A loop glutamine, hydrogen-bonded by the starting nanobody at two points, marks this site on the 7-methyl-GTP pyrophosphatase of Saccharospirillaceae. Around it lie a helix with both hydrophobic and charged side chains, a few strand residues and two loop aspartates.

The target sequence is: MSNFKLMLASTSRYKQQQLQQLKLPFEICDPHVDEDHSRSDNAEQLAMLLAAQKAEAVSSQFPEHWVIGSDQTAITADGYMLNKPLNKEKAFEQLSLCQGQSCYFYSAVSLINKALDARQCWSIKTEVNFRDLSAAEIQRYIELDDPLYCAGSFKIESLGISLFKSVRSDDPSALIGLPLLSLCNQLRHAGFALP

The nanobody starts as: QVQLVESGGGMVQPGGSLRLSCAASGFTFSDAKMSWVRRAPGKGPEWVSYINKRGDIIIYADSVKGRFTISRDNAKNTLYLQMNSLKPEDTALYYCARMPSVDTGTPPYWGQGTQVTVSS

Backbone model:
Amino acid sequence: MSNFKLMLASTSRYKQQQLQQLKLPFEICDPHVDEDHSRSDNAEQLAMLLAAQKAEAVSSQFPEHWVIGSDQTAITADGYMLNKPLNKEKAFEQLSLCQGQSCYFYSAVSLINKALDARQCWSIKTEVNFRDLSAAEIQRYIELDDPLYCAGSFKIESLGISLFKSVRSDDPSALIGLPLLSLCNQLRHAGFALP
Amino acid sequence: QVQLVESGGGMVQPGGSLRLSCAASGFTFSDAKMSWVRRAPGKGPEWVSYINKRGDIIIYADSVKGRFTISRDNAKNTLYLQMNSLKPEDTALYYCARMPSVDTGTPPYWGQGTQVTVSS
């Protein structure tokens, strides 16, 4: 049984909205961790490292909370790391590399309670299979959906789904940000009532 | 059997030029999306340039924009990389690569590479 409070080490509104779906009270704390995804070729390892760093930074301040840290990285089947494009030219370039191939998203989570000396870190892989897309289709998508602050240059909750032939994952929530199925498993083991 | 054979590498002084070629066989080259990838000593692979099957989408890594030009000749089953204004940091083993395709189930394939060395 857990008498400890829950804390999300993120300022992402998408992750907050996802966690709210579990109907558990939780607090939010900004981890202030640098999220430079360009510094490694190992997408899964990087996502797990950054998830753990975010949870640890907050857990150090709140040792009697269960602290959730998370991070998401993505890589193409031929090894190209995907980042937030920040402008339309970079979004076009990134989608041009993704079209017609598989891309793998790693949604990593770390769950820490410092008072219990409990630490867990894991990731969920999502395979996204892109359609063959013309330059005109890519340009039109960018104009309609403005995906400049999304890793991979698409918004899955919006028009981005039209870019894919299929999506394969054990957890449909993982691509959004937090892999809620596996998080629920770990929160239940930590003593939270779910449902 | 799929083969990608790179050539045209060598030693060149900074500011020099080289043209790499990649001869393709064992698959329908004109249907394939192609790229150049490089690997400097002790480093992981770095994507350099991409060209789609028709050649109407061409993308470069920021580090080579304005200096390198990718092209293809589908009649000759050949991919090219023209490299101008070469710098010491361009020193690497350069691979011709066939990109994977979901529609055809085509896996990625790399050639054996050609060495480019930029030094005085």
């Amino acid at each position: 049984m857990s008498n400890f409070k829950l804390m999300l080490a993120s300022t992402s509104r998408y992750k907050q909205q996802q966690l709210q779906q579990l109907k558990l009270p939780f607090e939010i704390c900004d981890p202030h961790v640098d999220e430079d995804h360009s510094r490694s070729d190992n997408a899964e390892q990087l996502a797990m490292l950054l998830a753990a760093q975010k949870a640890e930074a907050v857990s150090s301040q709140f040792p009697e909370h269960w602290v959730i840290g998370s991070d998401q990285t993505a890589i193409t089947a031929d090894g190209y790391m995907l980042n937030k494009p920040l402008n339309k030219e970079k979004a076009f370039e990134q989608l041009s590399l993704c079209q017609g191939q598989s891309c793998y998203f790693y949604s990593a989570v770390s769950l820490i309670n410092k008072a219990l000396d409990a630490r867990q870190c894991w990731s969920i892989k999502t395979e996204v299979n892109f359609r063959d897309l013309s330059a005109a289709e890519i340009q039109r998508y960018i104009e309609l959906d403005d995906p400049l602050y999304c890793a991979g240059s698409f918004k899955i909750e919006s028009l981005g789904i039209s870019l894919f032939k299929s999506v394969r994952s054990d957890d449909p929530s993982a691509l959004i940000g937090l892999p809620l199925l596996s998080l629920c498993n770990q929160l239940r083991h930590a003593g939270f009532a779910l449902p | 059997q799929v083969q990608l054979v790179e050539s045209g590498g060598g030693m060149v002084q900074p500011g020099g030029s080289l043209r790499l070629s990649c001869a393709a066989s064992g698959f329908t080259f004109s249907d394939a999306k192609m790229s150049w990838v490089r690997r400097a000593p002790g480093k992981g692979p770095e994507w350099v340039s991409y060209i789609n099957k028709r050649g109407d989408i061409i993308i470069y890594a920021d580090s080579v924009k304005g200096r390198f030009t990718i092209s293809r000749d589908n009649a000759k089953n050949t991919l090219y990389l023209q490299m101008n204004s070469l710098k010491p940091e361009d020193t690497a083993l350069y691979y011709c690569a066939r990109m994977p395709s979901v529609d055809t189930g085509t896996p990625p394939y790399w050639g054996q590479g050609t060495q480019v060395t930029v030094s005085s």

Every structure here is predicted, and every verdict on binding comes from scoring those modelled interfaces, with nothing measured. Numbering runs sequentially along each chain, without an antibody scheme. Each trial alters the parent sequence, meaning the best design so far.

Trial 1 is K33R/V102G. In CDR1, K33 hydrogen-bonds to the backbone of that glutamine, target Q99, and pairs with target D132. In CDR3, V102 lies against target G100, Q101 and N129, with a backbone hydrogen bond to G100. The variant is inferior by the score. It has no reliable pose, though glycine would be expected to give up packing and loosen the loop.

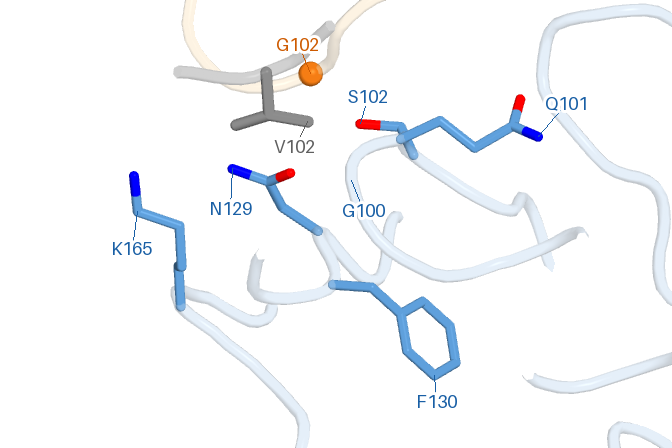
V102G near target G100, Q101 and N129, with the old side chain gray, the new residue orange and the target blue. Dashes in these pictures mark polar contacts in a single prediction; only those that persist from model to model count as bonds in the text.

Trial 2, K33Q/V102E, replaces the same salt-bridging lysine and packing valine. By the score, it is inferior. The binder cannot be placed with confidence; removing a positive charge and adding a negative one may suit the surroundings of target D132 poorly.

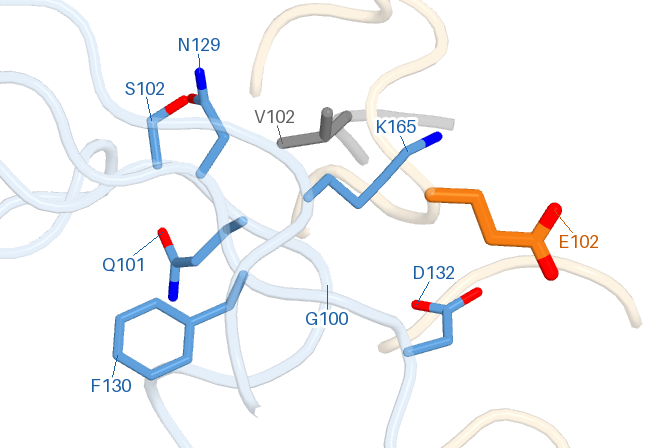
V102E laid onto the parent pose, near target Q101, N129, D132 and K165.

Trial 3, S101R/V102L, enlarges that valine along with a serine that only grazes target G100. The result is inferior by the score. No dependable pose emerges, so crowding in CDR3 is only a guess.

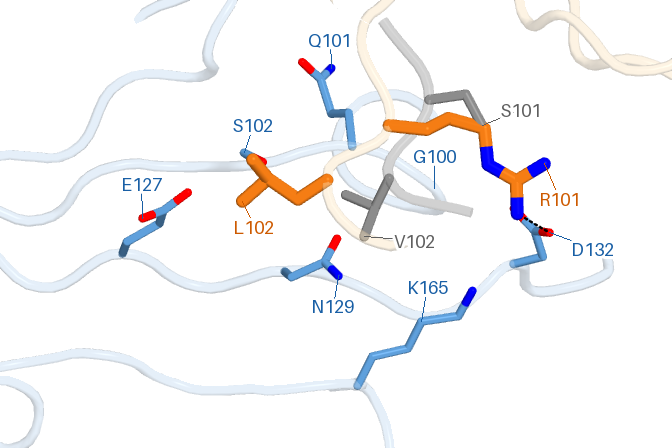
S101R/V102L beside target G100, Q101 and N129.

In trial 4, I57Y/D103Y, tyrosines replace a CDR2 isoleucine resting on target A135 and a CDR3 aspartate that pairs with target K165 while lying near target D132. This pair scores as inferior. Its placement is uncertain, and either the added bulk or the missing charge could be responsible.

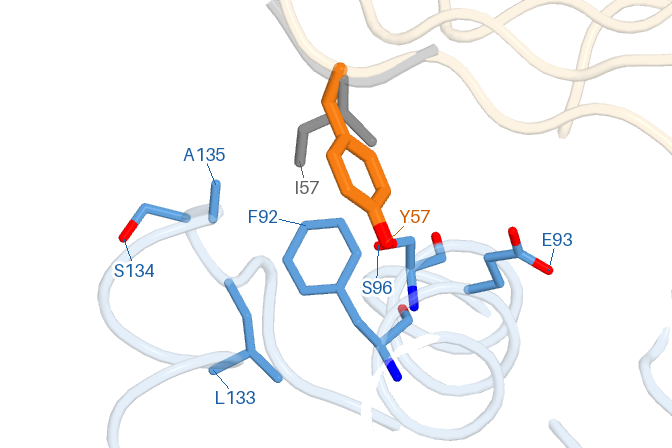
I57Y laid onto the parent pose, near target F92, S96 and A135.

Trial 5, K33Y/Y50N, changes both hydrogen-bond partners of target Q99; Y50, in CDR2, also leans on target L97. The score puts the variant down as inferior. There is no trustworthy pose, but disturbing both sides of the glutamine is a plausible cause.

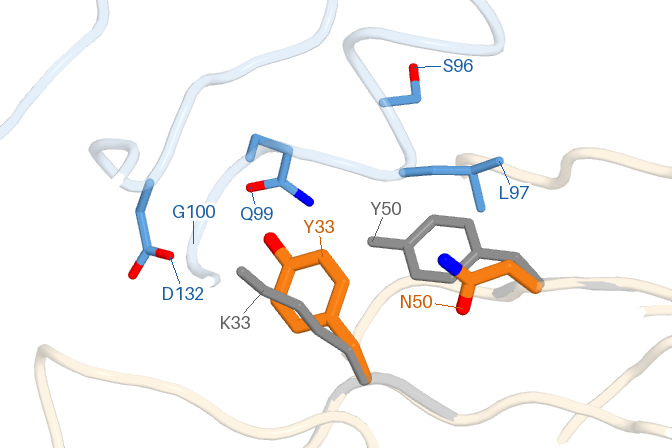
K33Y/Y50N laid onto the parent pose, around target L97, Q99 and D132.

Trial 6 is the single swap D103Q, neutralizing the aspartate between target K165 and D132. It proves inferior by the score. Although the pose is unresolved, this suggests that attraction to the lysine outweighs repulsion from the aspartate, which would also fit trial 4.

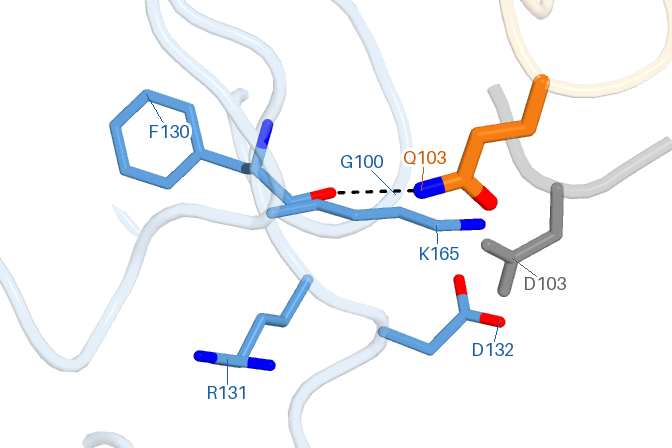
D103Q near target D132 and K165.

Trial 7 makes K33R alone, at the lysine that touches target Q99 and D132. This swap is superior by the score and enters the parent sequence. R33 keeps the bond to the backbone of target Q99 and lies against Q99 and G100, although the salt bridge is absent from this model. Its broad guanidinium group may cover the loop better, and V102G now looks like the liability in trial 1.

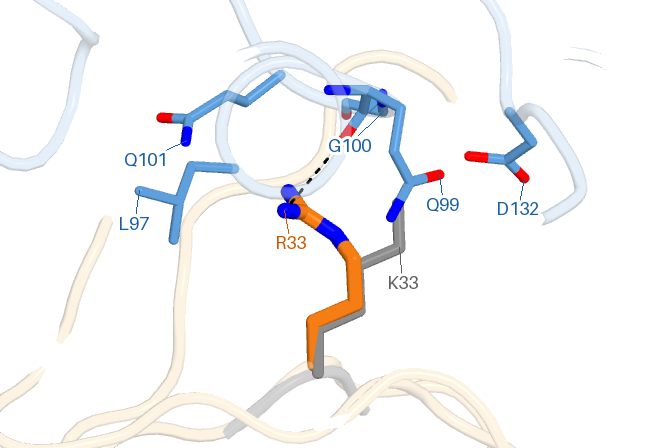
K33R beside target Q99, G100 and D132.

Trial 8, M99R/P107K, alters two CDR3 residues: a methionine that just brushes target D78, L97 and Q101, and a proline with no persistent contact. The variant is far superior by the score, and both swaps are kept. R99 forms a salt bridge with target D78 and both packs against target L97 and hydrogen-bonds to its backbone. K107 finds no steady partner. Arginine's fit to this acidic spot is the likelier explanation, but the swaps are not tested separately.

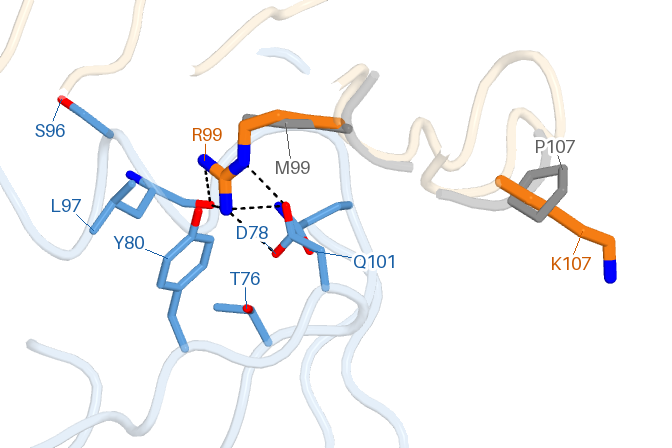
M99R/P107K with target D78, Y80, L97 and Q101.

Trial 9 is Y50K/I57V. In the parent sequence, Y50 touches target S96 and L97 and bonds to Q99, while I57 rests on target A135. By the score, the outcome is far inferior. K50 pairs with target D78, and V57 contacts target S96, Q99, S134 and A135. However, binder R33 shifts its hydrogen bond from target Q99 to G100, and framework W47 leaves target L97. The new contacts apparently cannot repay the disruption at the centre.

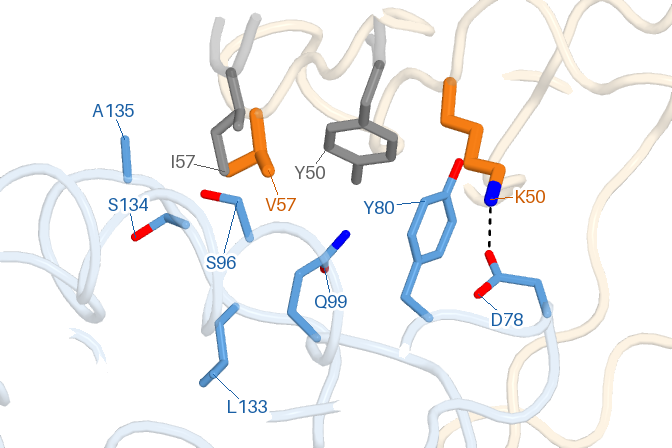
Y50K/I57V among target D78, S96, Q99 and A135.

Trial 10, P100S/V102W, replaces a proline lying against target D78 and Q101 and the valine on target G100, Q101 and N129. It comes out far inferior by the score. S100 hydrogen-bonds to target Q101, and W102 keeps the backbone bond and reaches target K165, but binder R99 stops packing against target L97. Losing proline's rigidity while accommodating an indole may unsettle CDR3.

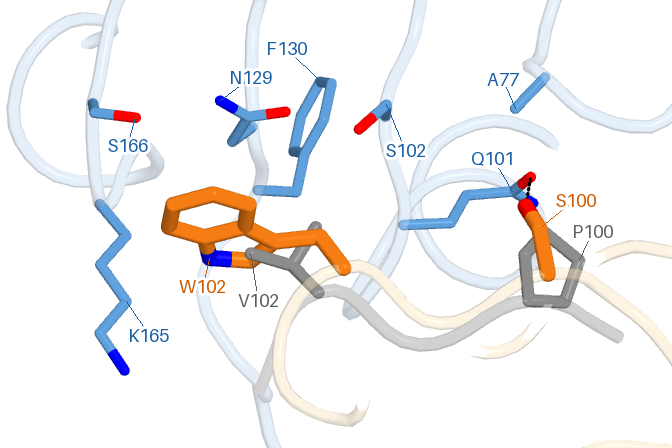
P100S/V102W near target A77, Q101, N129 and K165.

Trial 11, G55E/T106S, changes a CDR2 and a CDR3 residue, neither in steady contact with the target. The pair is superior by the score and joins the parent sequence. The new residues make no lasting contact either, but binder D56 now meets target S134 and bonds to the backbone of A135. Binder I57 gains target Q99, while Y50 loses target L97. An indirect adjustment of CDR2 could explain the gain, though neither swap can be singled out.

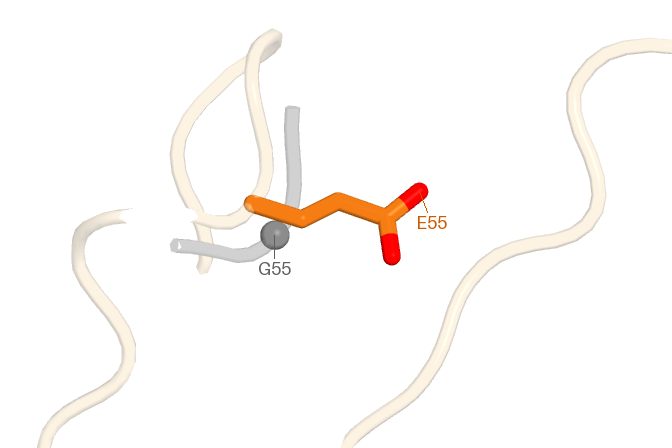
G55E, with no target residue close enough to be drawn.

Trial 12, R99L/V102Q, exchanges the arginine that engages target D78 and L97, together with the valine against target G100. The score rates it far inferior. L99 hardly reaches the target, and Q102 bonds to target S102 and E127 but lacks the backbone bond to G100. CDR3 has probably lost two anchors at once.

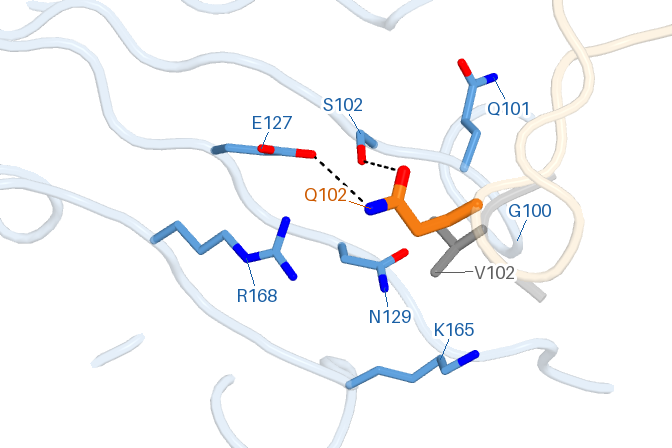
V102Q near target G100, S102, E127 and N129.

Trial 13 is S35E/R54E. S35 in CDR1 has no regular partner, whereas R54 in CDR2 pairs with target D132 and bonds to the backbone of target L133. This variant is far inferior by the score. E35 gains a hydrogen bond to target Y80 but sits near target D78, and E54 faces target D132. Repulsion at both aspartates is the natural reading.

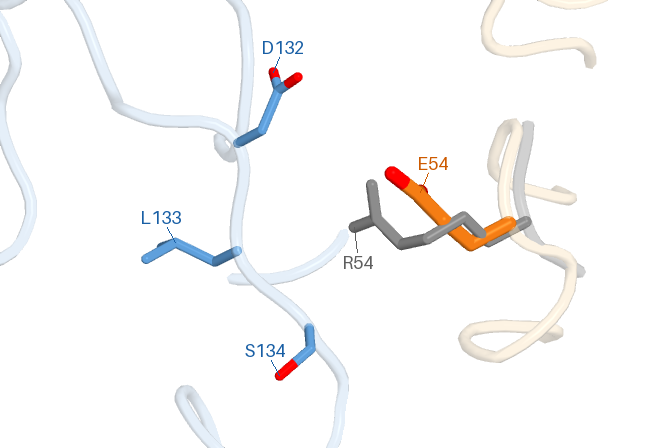
R54E beside target D132, L133 and S134.

Trial 14, K53N/V102T, replaces another CDR2 partner of target D132 and puts a hydroxyl on the side chain lying against target N129. The two designs are about level by the score, so the parent sequence stays. N53 loses the salt bridge, while T102 retains the backbone bond and adds a hydrogen bond to target N129. Threonine's valine-like shape may be tolerated and K53 dispensable, or a gain and a loss may cancel.

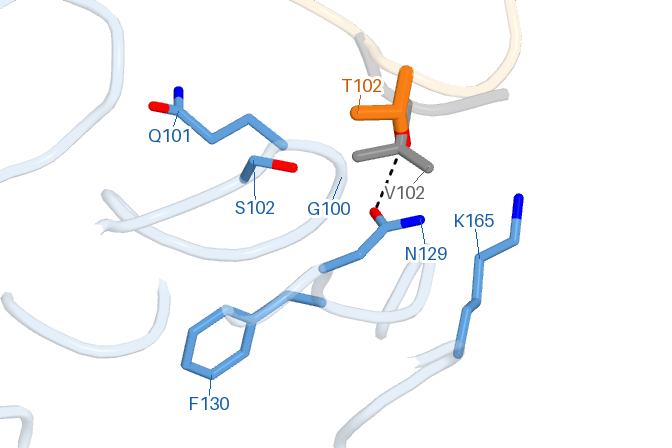
V102T beside target G100, Q101 and N129.

In trial 15, R99L/P100G, the swaps fall on the arginine paired with target D78 and the proline covering target A77, D78 and Q101. The design is inferior by the score. Both new residues merely skim the surface, and packing gained by binder Y50, I57 and V102 seems too little to replace the lost salt bridge and proline contacts.

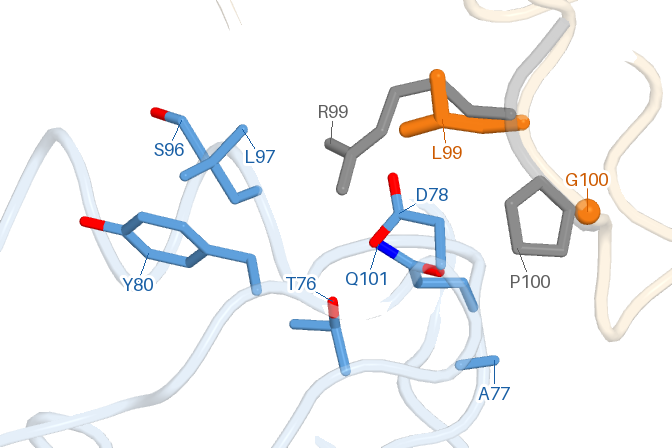
R99L/P100G near target A77, D78, L97 and Q101.

Trial 16 is Y50M/I57Y. Here Y50 touches target S96 and bonds to Q99, and I57 lies across target Q99, S134 and A135. By the score, this is an inferior combination. Y57 reaches target F92 and bonds to S96, but M50 has no stable contact, and binder R54 loses its hold on target D132 and L133. The larger ring may displace CDR2, and the missing Y50 hydrogen bond may add to the cost.

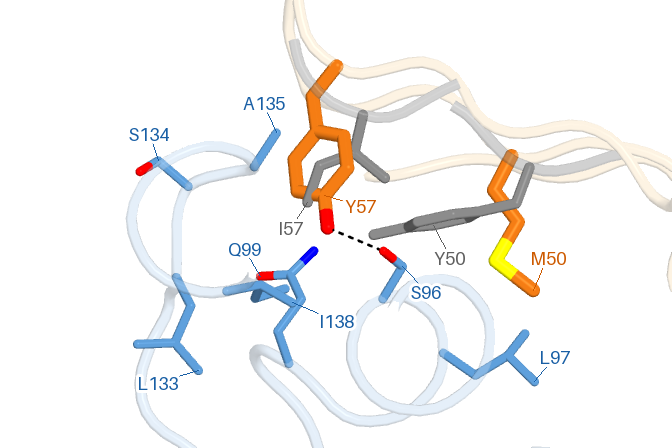
Y50M/I57Y among target S96, Q99, S134 and A135.

Trial 17, P100K/V102K, puts lysines in place of the two CDR3 residues that flank target Q101. It scores as inferior. K100 makes a backbone hydrogen bond to that glutamine and K102 pairs with target E127, yet binder D103 loses target K165 and binder P108 leaves target D78. The loop appears to trade established contacts for less useful ones.

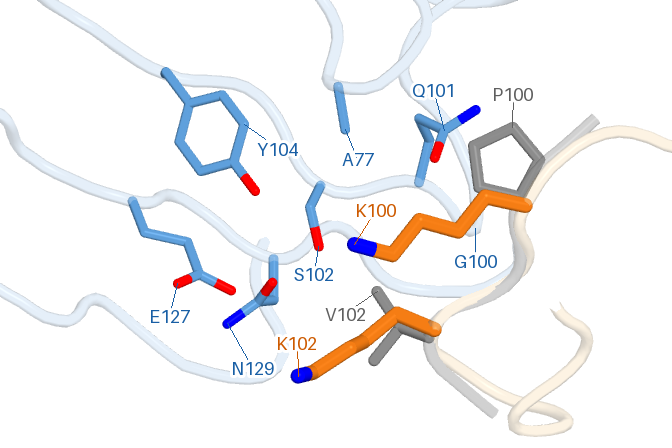
P100K/V102K near target A77, Q101, E127 and N129.

Trial 18, R99G/D103R, changes the CDR3 residues that form salt bridges with target D78 and K165. The variant is far inferior by the score. No convincing pose is found, but removing one ion pair and reversing a charge in the other is a likely reason.

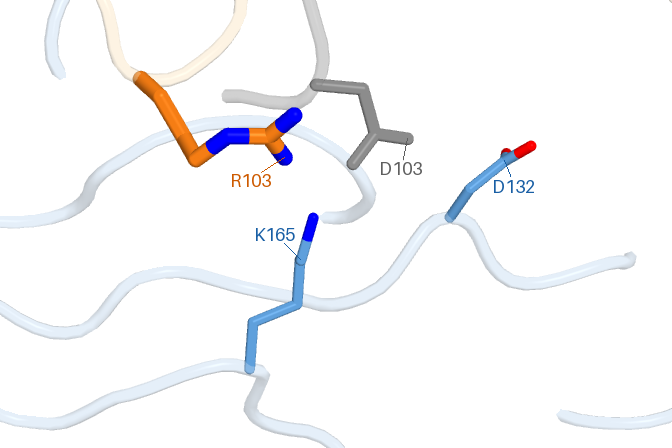
D103R laid onto the parent pose, near target D132 and K165.

The best design overall is the one from trial 11, carrying K33R/G55E/M99R/T106S/P107K. It is far superior to the start by the score, and its interface is predicted with confidence.

Its sequence is: QVQLVESGGGMVQPGGSLRLSCAASGFTFSDARMSWVRRAPGKGPEWVSYINKREDIIIYADSVKGRFTISRDNAKNTLYLQMNSLKPEDTALYYCARRPSVDTGSKPYWGQGTQVTVSS

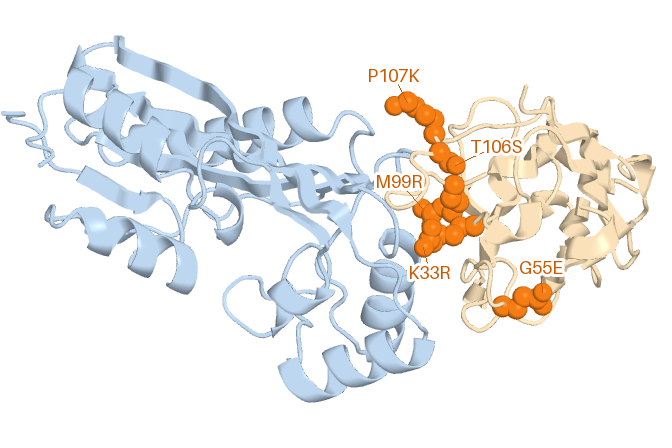
The whole final complex, with the target pale blue, the binder pale orange and the side chains that differ from the start as orange spheres.

The predictions favor a binder that meets the target's two loop aspartates with positive charge: R99 for target D78, and R33 and R54 for target D132, where K53 seems less essential. Between them, target Q99 is best served by R33 and the hydrogen-bonding ring of Y50. In CDR3 the preference is for proline at 100, a compact branched residue at 102 (valine, or perhaps threonine) that keeps the backbone bond to target G100, and aspartate at 103 facing target K165. Only the preferences at 33 and 103 rest on single swaps; the others are inferred from pairs.

Binder D56 and I57 cover target S134 and A135. W47 and I59 provide hydrophobic packing against target Y80, F92 and L97, while framework D62 and K65 pair with charges on the target's helix, though of these only I57 is ever varied. The models disfavor acidic residues at binder 35 and 54 together, glycine or long side chains at 102, and new contacts bought at the expense of those with target D78, Q99, G100 or K165.